The target is an Ltp family lipoprotein from Lysinibacillus, possibly a single domain of it. Its site is mostly helical, with exposed methionines among polar and acidic residues, bordered by loops.

Target sequence: MENAPREHKLALQKAEQYAEMMSMSKAGIYDQLISEHGEKFPTDAAQFAIDNIVFDWKANALAKAEQYAEMMSMSNQAIYEQLISQHGEKFTAEEAQYAIDNLK

The binder is an antibody Fv with a heavy chain (HC) and a light chain (LC).

Starting sequence: VH: EVKLVESGGGLVKLGGSLKLSCAASGFTSNRSVMSWVRQTPEKRLELVAAISYGSTYKYYPDTVKGLFTISRDNAKNTLYLQMSRLKSEDTALYYCTRYVYLKLGYYKMMYWGQGTSVTVSS VL: DIVLTQSTSSLSASLGDRVTITCRASQDISKYLSWYQQRPDGTVKLLIYYSNNLQSGVPSRFSGSGSGTDYSLTITNLEQEDIATYFCQQISPNFPVTFGGGTKLEIK

Co-folded model of the target and the binder:
Amino acid sequence: MENAPREHKLALQKAEQYAEMMSMSKAGIYDQLISEHGEKFPTDAAQFAIDNIVFDWKANALAKAEQYAEMMSMSNQAIYEQLISQHGEKFTAEEAQYAIDNLK
Amino acid sequence: EVKLVESGGGLVKLGGSLKLSCAASGFTSNRSVMSWVRQTPEKRLELVAAISYGSTYKYYPDTVKGLFTISRDNAKNTLYLQMSRLKSEDTALYYCTRYVYLKLGYYKMMYWGQGTSVTVSS
Amino acid sequence: DIVLTQSTSSLSASLGDRVTITCRASQDISKYLSWYQQRPDGTVKLLIYYSNNLQSGVPSRFSGSGSGTDYSLTITNLEQEDIATYFCQQISPNFPVTFGGGTKLEIK
Repeated sequence: MENAPREHKLALQKAEQYAEMMSMSKAGIYDQLISEHGEKFPTDAAQFAIDNIVFDWKANALAKAEQYAEMMSMSNQAIYEQLISQHGEKFTAEEAQYAIDNLK
Repeated sequence: EVKLVESGGGLVKLGGSLKLSCAASGFTSNRSVMSWVRQTPEKRLELVAAISYGSTYKYYPDTVKGLFTISRDNAKNTLYLQMSRLKSEDTALYYCTRYVYLKLGYYKMMYWGQGTSVTVSS
Repeated sequence: DIVLTQSTSSLSASLGDRVTITCRASQDISKYLSWYQQRPDGTVKLLIYYSNNLQSGVPSRFSGSGSGTDYSLTITNLEQEDIATYFCQQISPNFPVTFGGGTKLEIK
């Protein structure tokens, strides 16, 4: 970590910001870091960030599930599909299932 | 039902201090950005502070930086605003707000409390 | 900071009318524009997010449009409950949230 290139450290810091501020999935953060309309990090810096970030992704999935349930009036199945969708939130199946299992 | 309930407003002397509270209830998760938005007597809305879930990221506009402090107690689901050296221009209705971030690009300040009134008198 | 201008501060209309409220941003905000209703009692409700998405529970007579710097809120078939002040808000990533000055709607 201390010897990582500057751009690698910045990508990790930004990843941590997205995870905490926007309750994003790990895969969704990768996309945001490399996106032409996002942070535009090189793929090696984004990969370093994803490889080194430590975060509670299940808790983020639950936060997103709550938002879909309350604001979109979606069924649990529809929420699950949105959480794992490649065009949606991109959580893993395990993370999405945890979210559904703990939704009030 | 989800709710945000502000408290702690009132009449305060110029140069004084006041601490506002916002109790959040009914949410499944507390992982969101929360903020304070005030409405001045001229009816303008301004963001005065925002804080991330972990309190790692905070924002203040220059007008209140160094004077207001936002904090949160996640165990109590409570948001705070400590205001110091209050000026007449700080007289406003203070709203507690909570953000929603759905799918990339869908950011919204979804939840608003009823507001708590602060009046700074000379 | 991104400045939002609502050029009309007050608007009168009749029940059943169609009205359009405009909001101009000082720079391109890429549709990160929301509309809020503030009722006379001070309660604030989200109507529209991301320029044209209707928030759940908001009547379909409300709609939003626009991109770049120019945005609008349209209300059709005005009802008595629509008496309120309407605010636009930009919520672009990496910019502090700012609001328009508001447009007060009255029913004749």

Numbering is sequential along each chain, and residues without an HC or LC label are the target's. All structures and binding outcomes here are model predictions, not assay measurements. Each variant is compared with the baseline, the best design so far.

## Variant 1

Q: HC F27 grazes E66 and E70, and the HC G54 backbone hydrogen-bonds to E20. What follows from F to Y at position 27 and G to S at position 54?

A: The variant performs about equally in silico, so the baseline stays. HC Y27 packs against E70 and HC S54 adds a hydrogen bond to E20. HC S55 and HC T56 lose theirs, perhaps cancelling the gain.

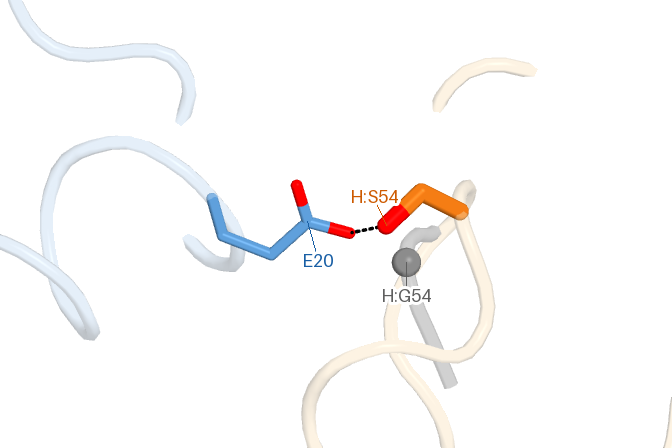
HC G to S at position 54 beside E20, with the old side chain gray, the new orange and the target blue. The close-ups each come from a single predicted structure, whose polar contacts are dashed; the text counts only contacts that most of the models share.

## Variant 2

Q: HC V100, in CDR-H3, rests against Q67. How does V to N at position 100 fare together with G to S at HC position 54?

A: It outperforms the baseline in silico, and both substitutions are kept. HC S54 bonds to E20 as before, HC N100 lies against M71, and HC Y106 reaches M72. Better seating on these methionines may help, though neither substitution is tested alone.

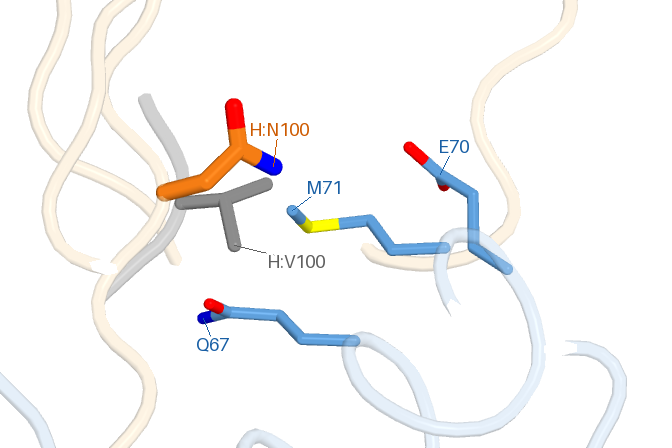
HC V to N at position 100, with Q67, E70 and M71.

## Variant 3

Q: HC S32 has no steady contact, HC Y101 touches M22 and bonds through its backbone to K64 and Q67, and LC S30 hydrogen-bonds to H37. What about S to Y at HC position 32, Y to T at HC position 101 and S to D at LC position 30?

A: By the model, binding is more likely, and all three carry forward. HC T101 keeps the old contacts and adds a hydrogen bond to Q67, against which HC Y32 now packs. LC D30 rests on H37. Engaging Q67 with both a ring and a hydroxyl may explain the gain.

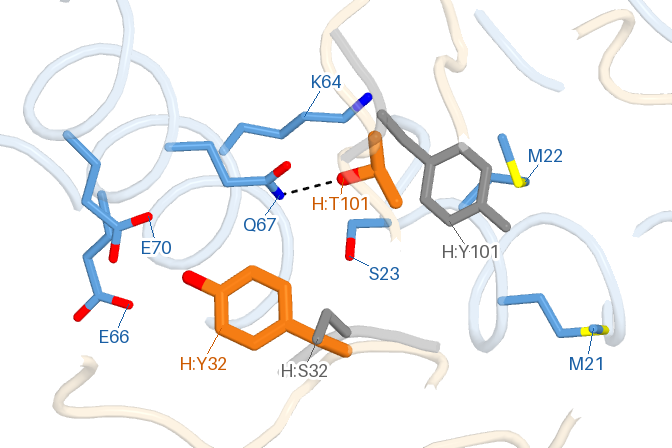
HC Y to T at position 101 and S to Y at position 32, near M22, K64 and Q67.

## Variant 4

Q: HC Y57 covers E16, Q17, E20 and M21, HC N100 touches M71, and LC D30 touches H37. What happens with Y to V at HC position 57, N to R at HC position 100 and D to V at LC position 30?

A: The variant underperforms badly in silico. HC R100 gains a salt bridge to E70 and LC V30 still meets H37, but HC V57 reaches only E20 and M21. Losing the ring's broad coverage may outweigh the new charge pair.

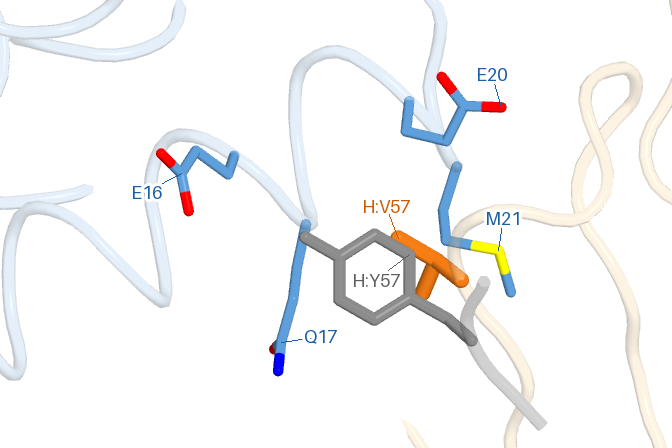
HC Y to V at position 57, with E16, Q17, E20 and M21.

## Variant 5

Q: HC K103 lies against G88 and E89, with a backbone bond to E89, while HC K108 touches M22. How do K to G at position 103 and K to P at position 108 fare?

A: The model finds binding much less likely. Both new residues only graze the target, the pose shifts, and LC contacts with Q32 and H37 disappear. Flexible glycine and rigid proline may together reshape CDR-H3.

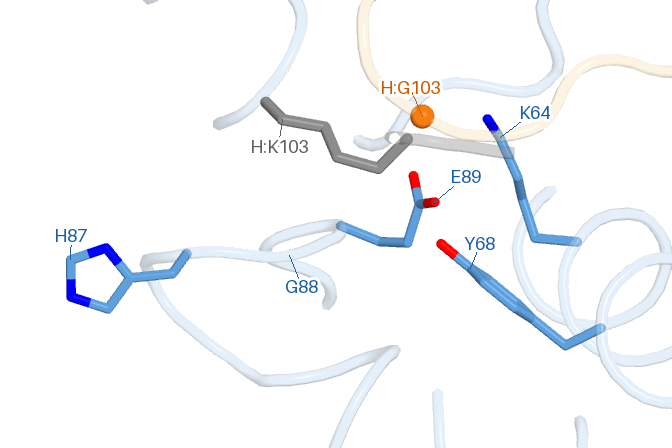
HC K to G at position 103, with K64, Y68, G88 and E89.

## Variant 6

Q: What does K to G at HC position 103, beside G88 and E89, do alone?

A: It underperforms in silico, though less severely than the pair. HC G103 makes backbone bonds to K64 and E89 but loses the packing, so the lysine side chain probably contributes at this acidic loop.

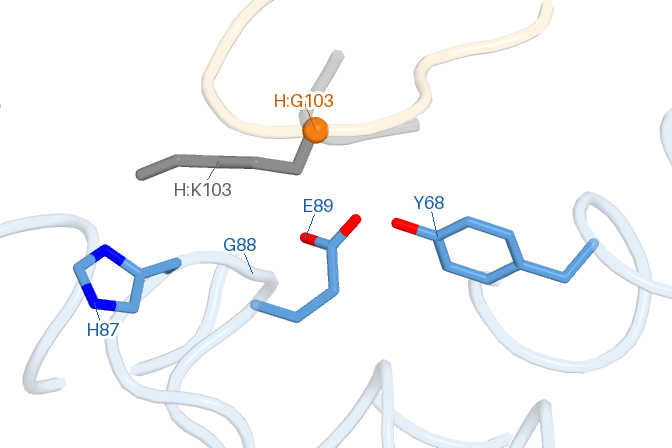
HC K to G at position 103, near Y68, G88 and E89.

## Variant 7

Q: HC Y99 has no steady contact, and HC N100 touches M71. What comes of Y to F at position 99 and N to A at position 100?

A: This variant is less likely to bind, by the model. HC A100 still touches M71, HC F99 stays out of contact, and HC K108 leaves M22. The deleted polar groups might support the loop's shape.

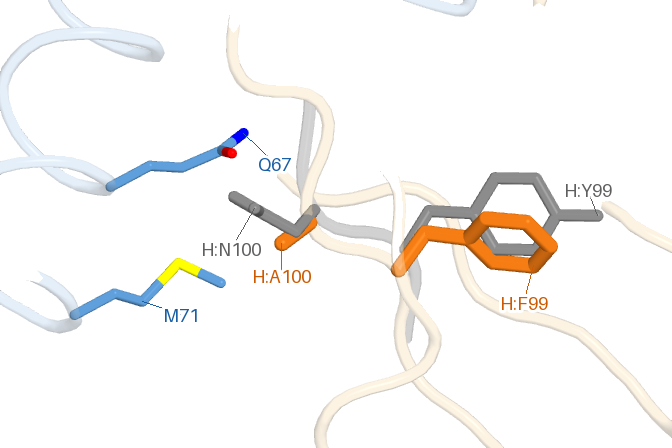
HC N to A at position 100 and Y to F at position 99, with Q67 and M71.

## Variant 8

Q: HC R31 touches A59 and A63 and bonds to N60, HC Y57 covers the helix around E20, and HC K103 meets G88 and E89. What about R to E at position 31, Y to L at position 57 and K to Q at position 103?

A: In silico it underperforms by far, and the model cannot place it confidently. Removing two positive charges and adding a negative one plausibly suits this acidic surface poorly, though the lost ring could also matter.

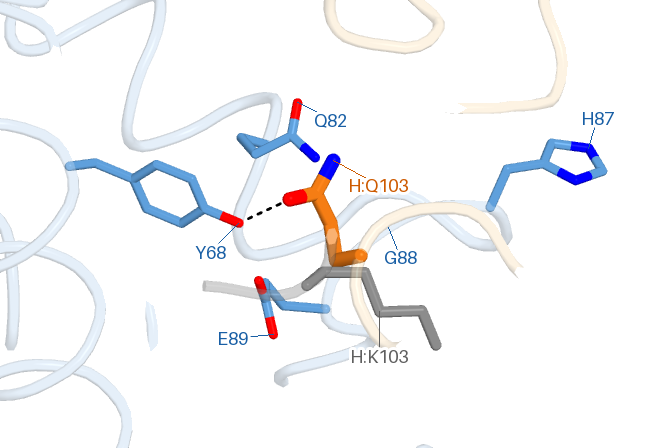
HC K to Q at position 103, with Y68, G88 and E89.

## Variant 9

Q: Neither HC Y99 nor the framework residue LC Y49 steadily touches the target. What follows from Y to S at HC position 99 and Y to L at LC position 49?

A: Binding becomes far less likely, by the model, and no reliable pose emerges. Direct contacts do not explain this; the rings may brace the binding loops.

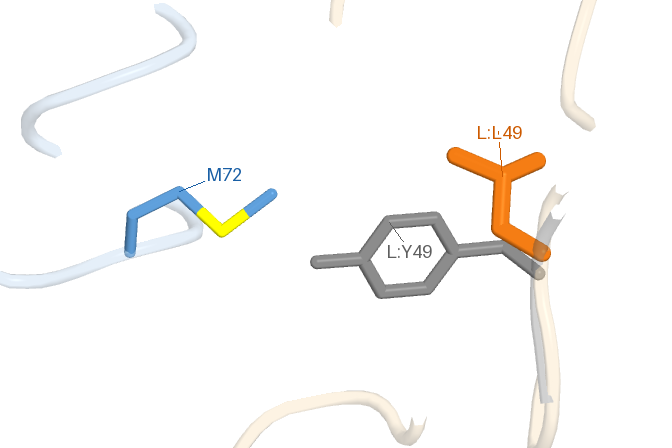
LC Y to L at position 49 near M72, with the variant laid onto the earlier pose.

## Variant 10

Q: HC R98 forms a salt bridge with E70, while HC Y106 now lacks steady contact. How do R to Y at position 98 and Y to I at position 106 fare?

A: The pair underperforms heavily in silico. HC Y98 packs against M71 and HC I106 makes no steady contact. The lost salt bridge is a plausible cause, along with lost LC contacts at Q32 and H37.

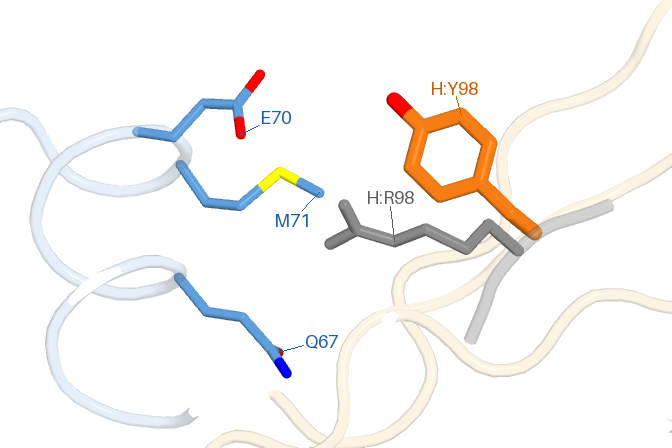
HC R to Y at position 98, with Q67, E70 and M71.

## Variant 11

Q: LC N94 touches G38 and bonds to the backbone of H37 and G38, while LC Y49 has no steady contact. What happens with Y to H at position 49 and N to T at position 94?

A: The model rates binding far less likely. LC H49 remains out of contact, and LC T94 touches G38 without either bond. Threonine may lack the amide's reach to the backbone.

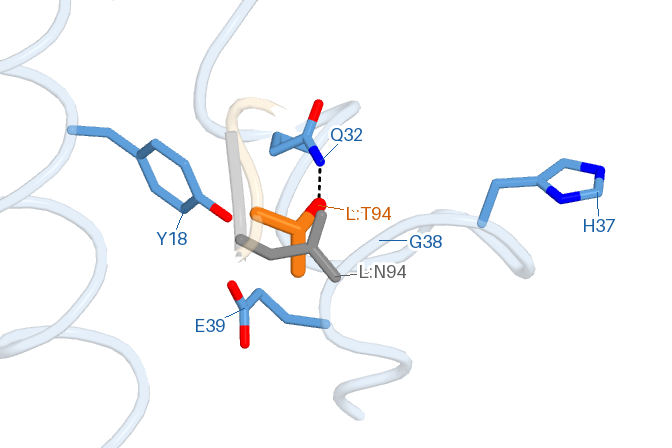
LC N to T at position 94, with Q32, H37 and G38.

## Variant 12

Q: HC T56 grazes E20, and LC D30 rests on H37. What about T to R at HC position 56 and D to S at LC position 30?

A: The variant underperforms in silico. HC R56 forms a salt bridge with E16, but LC S30 loses H37, the pose shifts, and HC K103 loses its bond to E89. The new charge pair seems not to repay these losses.

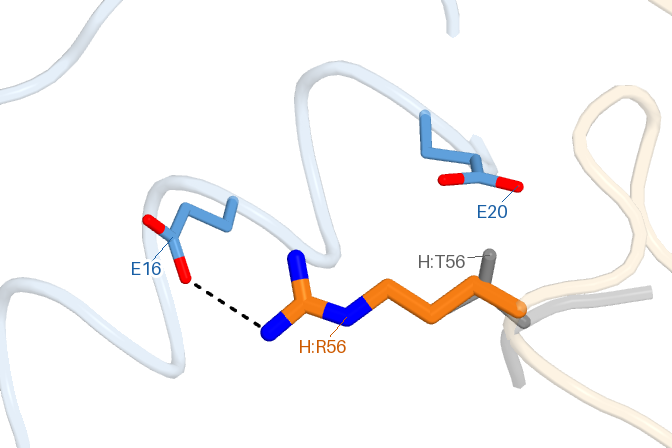
HC T to R at position 56, with E16 and E20.

## Variant 13

Q: HC Y57 spans E16, Q17, E20 and M21, and LC N94 bonds to H37 and G38. What comes of Y to V at HC position 57 and N to I at LC position 94?

A: By the model, it is much less likely to bind. HC V57 again loses E16 and Q17, while LC I94 touches G38 but has no side-chain group for hydrogen bonding. Either loss could be responsible.

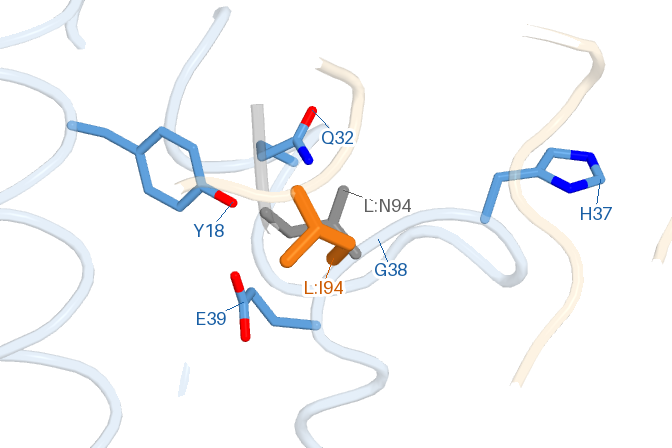
LC N to I at position 94, with Q32, H37 and G38.

## Variant 14

Q: LC S92, in CDR-L3, has no steady contact. What does S to D at position 92 do?

A: It underperforms the baseline in silico. LC D92 makes no steady contact either, yet the pose shifts and HC K103 loses its hold on G88 and E89. The effect seems indirect, perhaps from added negative charge.

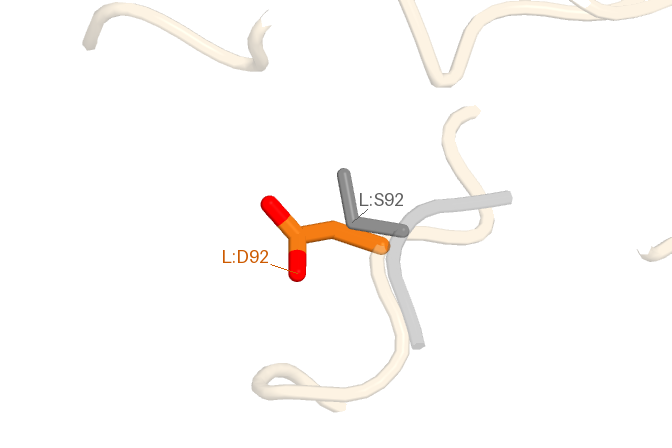
LC S to D at position 92, with the old binder laid onto the new pose.

## Variant 15

Q: HC M109, in CDR-H3, has no steady contact. What does M to K at position 109 do?

A: The model finds binding more likely, making this the new baseline. HC K109 also lacks steady contact; LC Q27 gains a bond to the G38 backbone, while HC S54 loses one to E20 and HC K108 leaves M22. The contacts give no clear explanation, but positive charge may complement the acidic target.

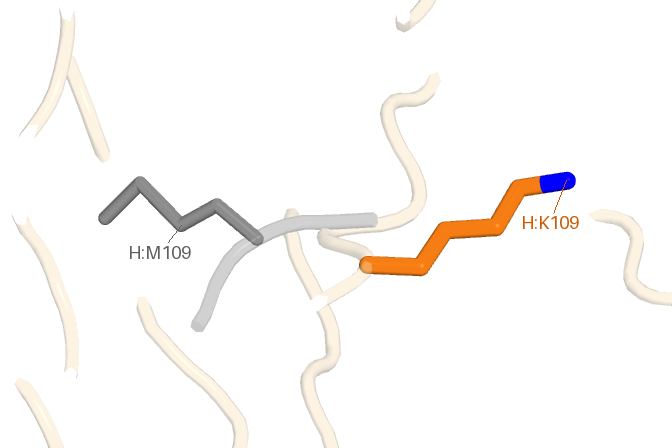
HC M to K at position 109, with the old binder laid onto the new pose.

## Variant 16

Q: HC S52 touches M21, LC Q27 bonds to G38 and touches K40, and LC P93 grazes Y18, M22, M24 and Q32. How do S to T at HC position 52, Q to S at LC position 27 and P to V at LC position 93 fare?

A: In silico, the variant underperforms by a wide margin. HC T52 keeps M21 and LC V93 packs against Q32, but the shorter LC S27 loses both contacts. Removing proline may also loosen CDR-L3.

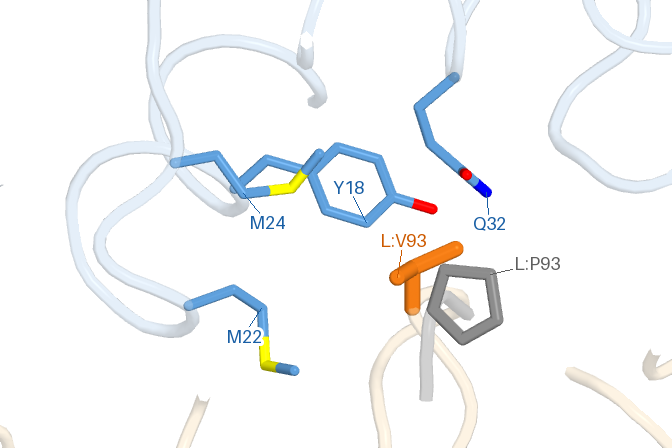
LC P to V at position 93, with Y18, M22, M24 and Q32.

## What this target wants

Variant 15 is the best overall, far outperforming the start in silico with a confidently predicted interface. It carries HC Y32, S54, N100, T101 and K109, plus LC D30.

Final sequence: VH: EVKLVESGGGLVKLGGSLKLSCAASGFTSNRYVMSWVRQTPEKRLELVAAISYSSTYKYYPDTVKGLFTISRDNAKNTLYLQMSRLKSEDTALYYCTRYNTLKLGYYKKMYWGQGTSVTVSS VL: DIVLTQSTSSLSASLGDRVTITCRASQDIDKYLSWYQQRPDGTVKLLIYYSNNLQSGVPSRFSGSGSGTDYSLTITNLEQEDIATYFCQQISPNFPVTFGGGTKLEIK

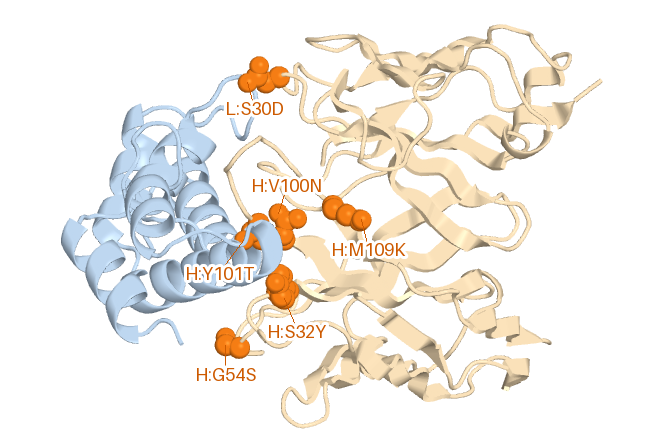
The final complex, with the target pale blue, the binder pale orange and side chains that differ from the start as orange spheres.

The predictions favor aromatic rings across the helices: HC Y57 and LC F95 around Q17 and M21, and HC Y32 over Q67, E70 and M71. In CDR-H3, they favor polar HC N100 and HC T101 near M71 and Q67, hydrophobic HC L102 and HC L104 against Y68, and lysines at HC positions 103 and 109. HC R31 pairs with E66, while the amides of LC Q27 and LC N94 bond to the backbone at G38 and H37.

The predictions discourage adding acid at LC position 92 or removing the side chain at HC position 103. Variants that shrink HC Y57 or replace HC R98 or LC N94 also fare poorly, though always alongside other substitutions. The same holds for HC Y99 and LC Y49, so residues without steady target contact should not be assumed free to change.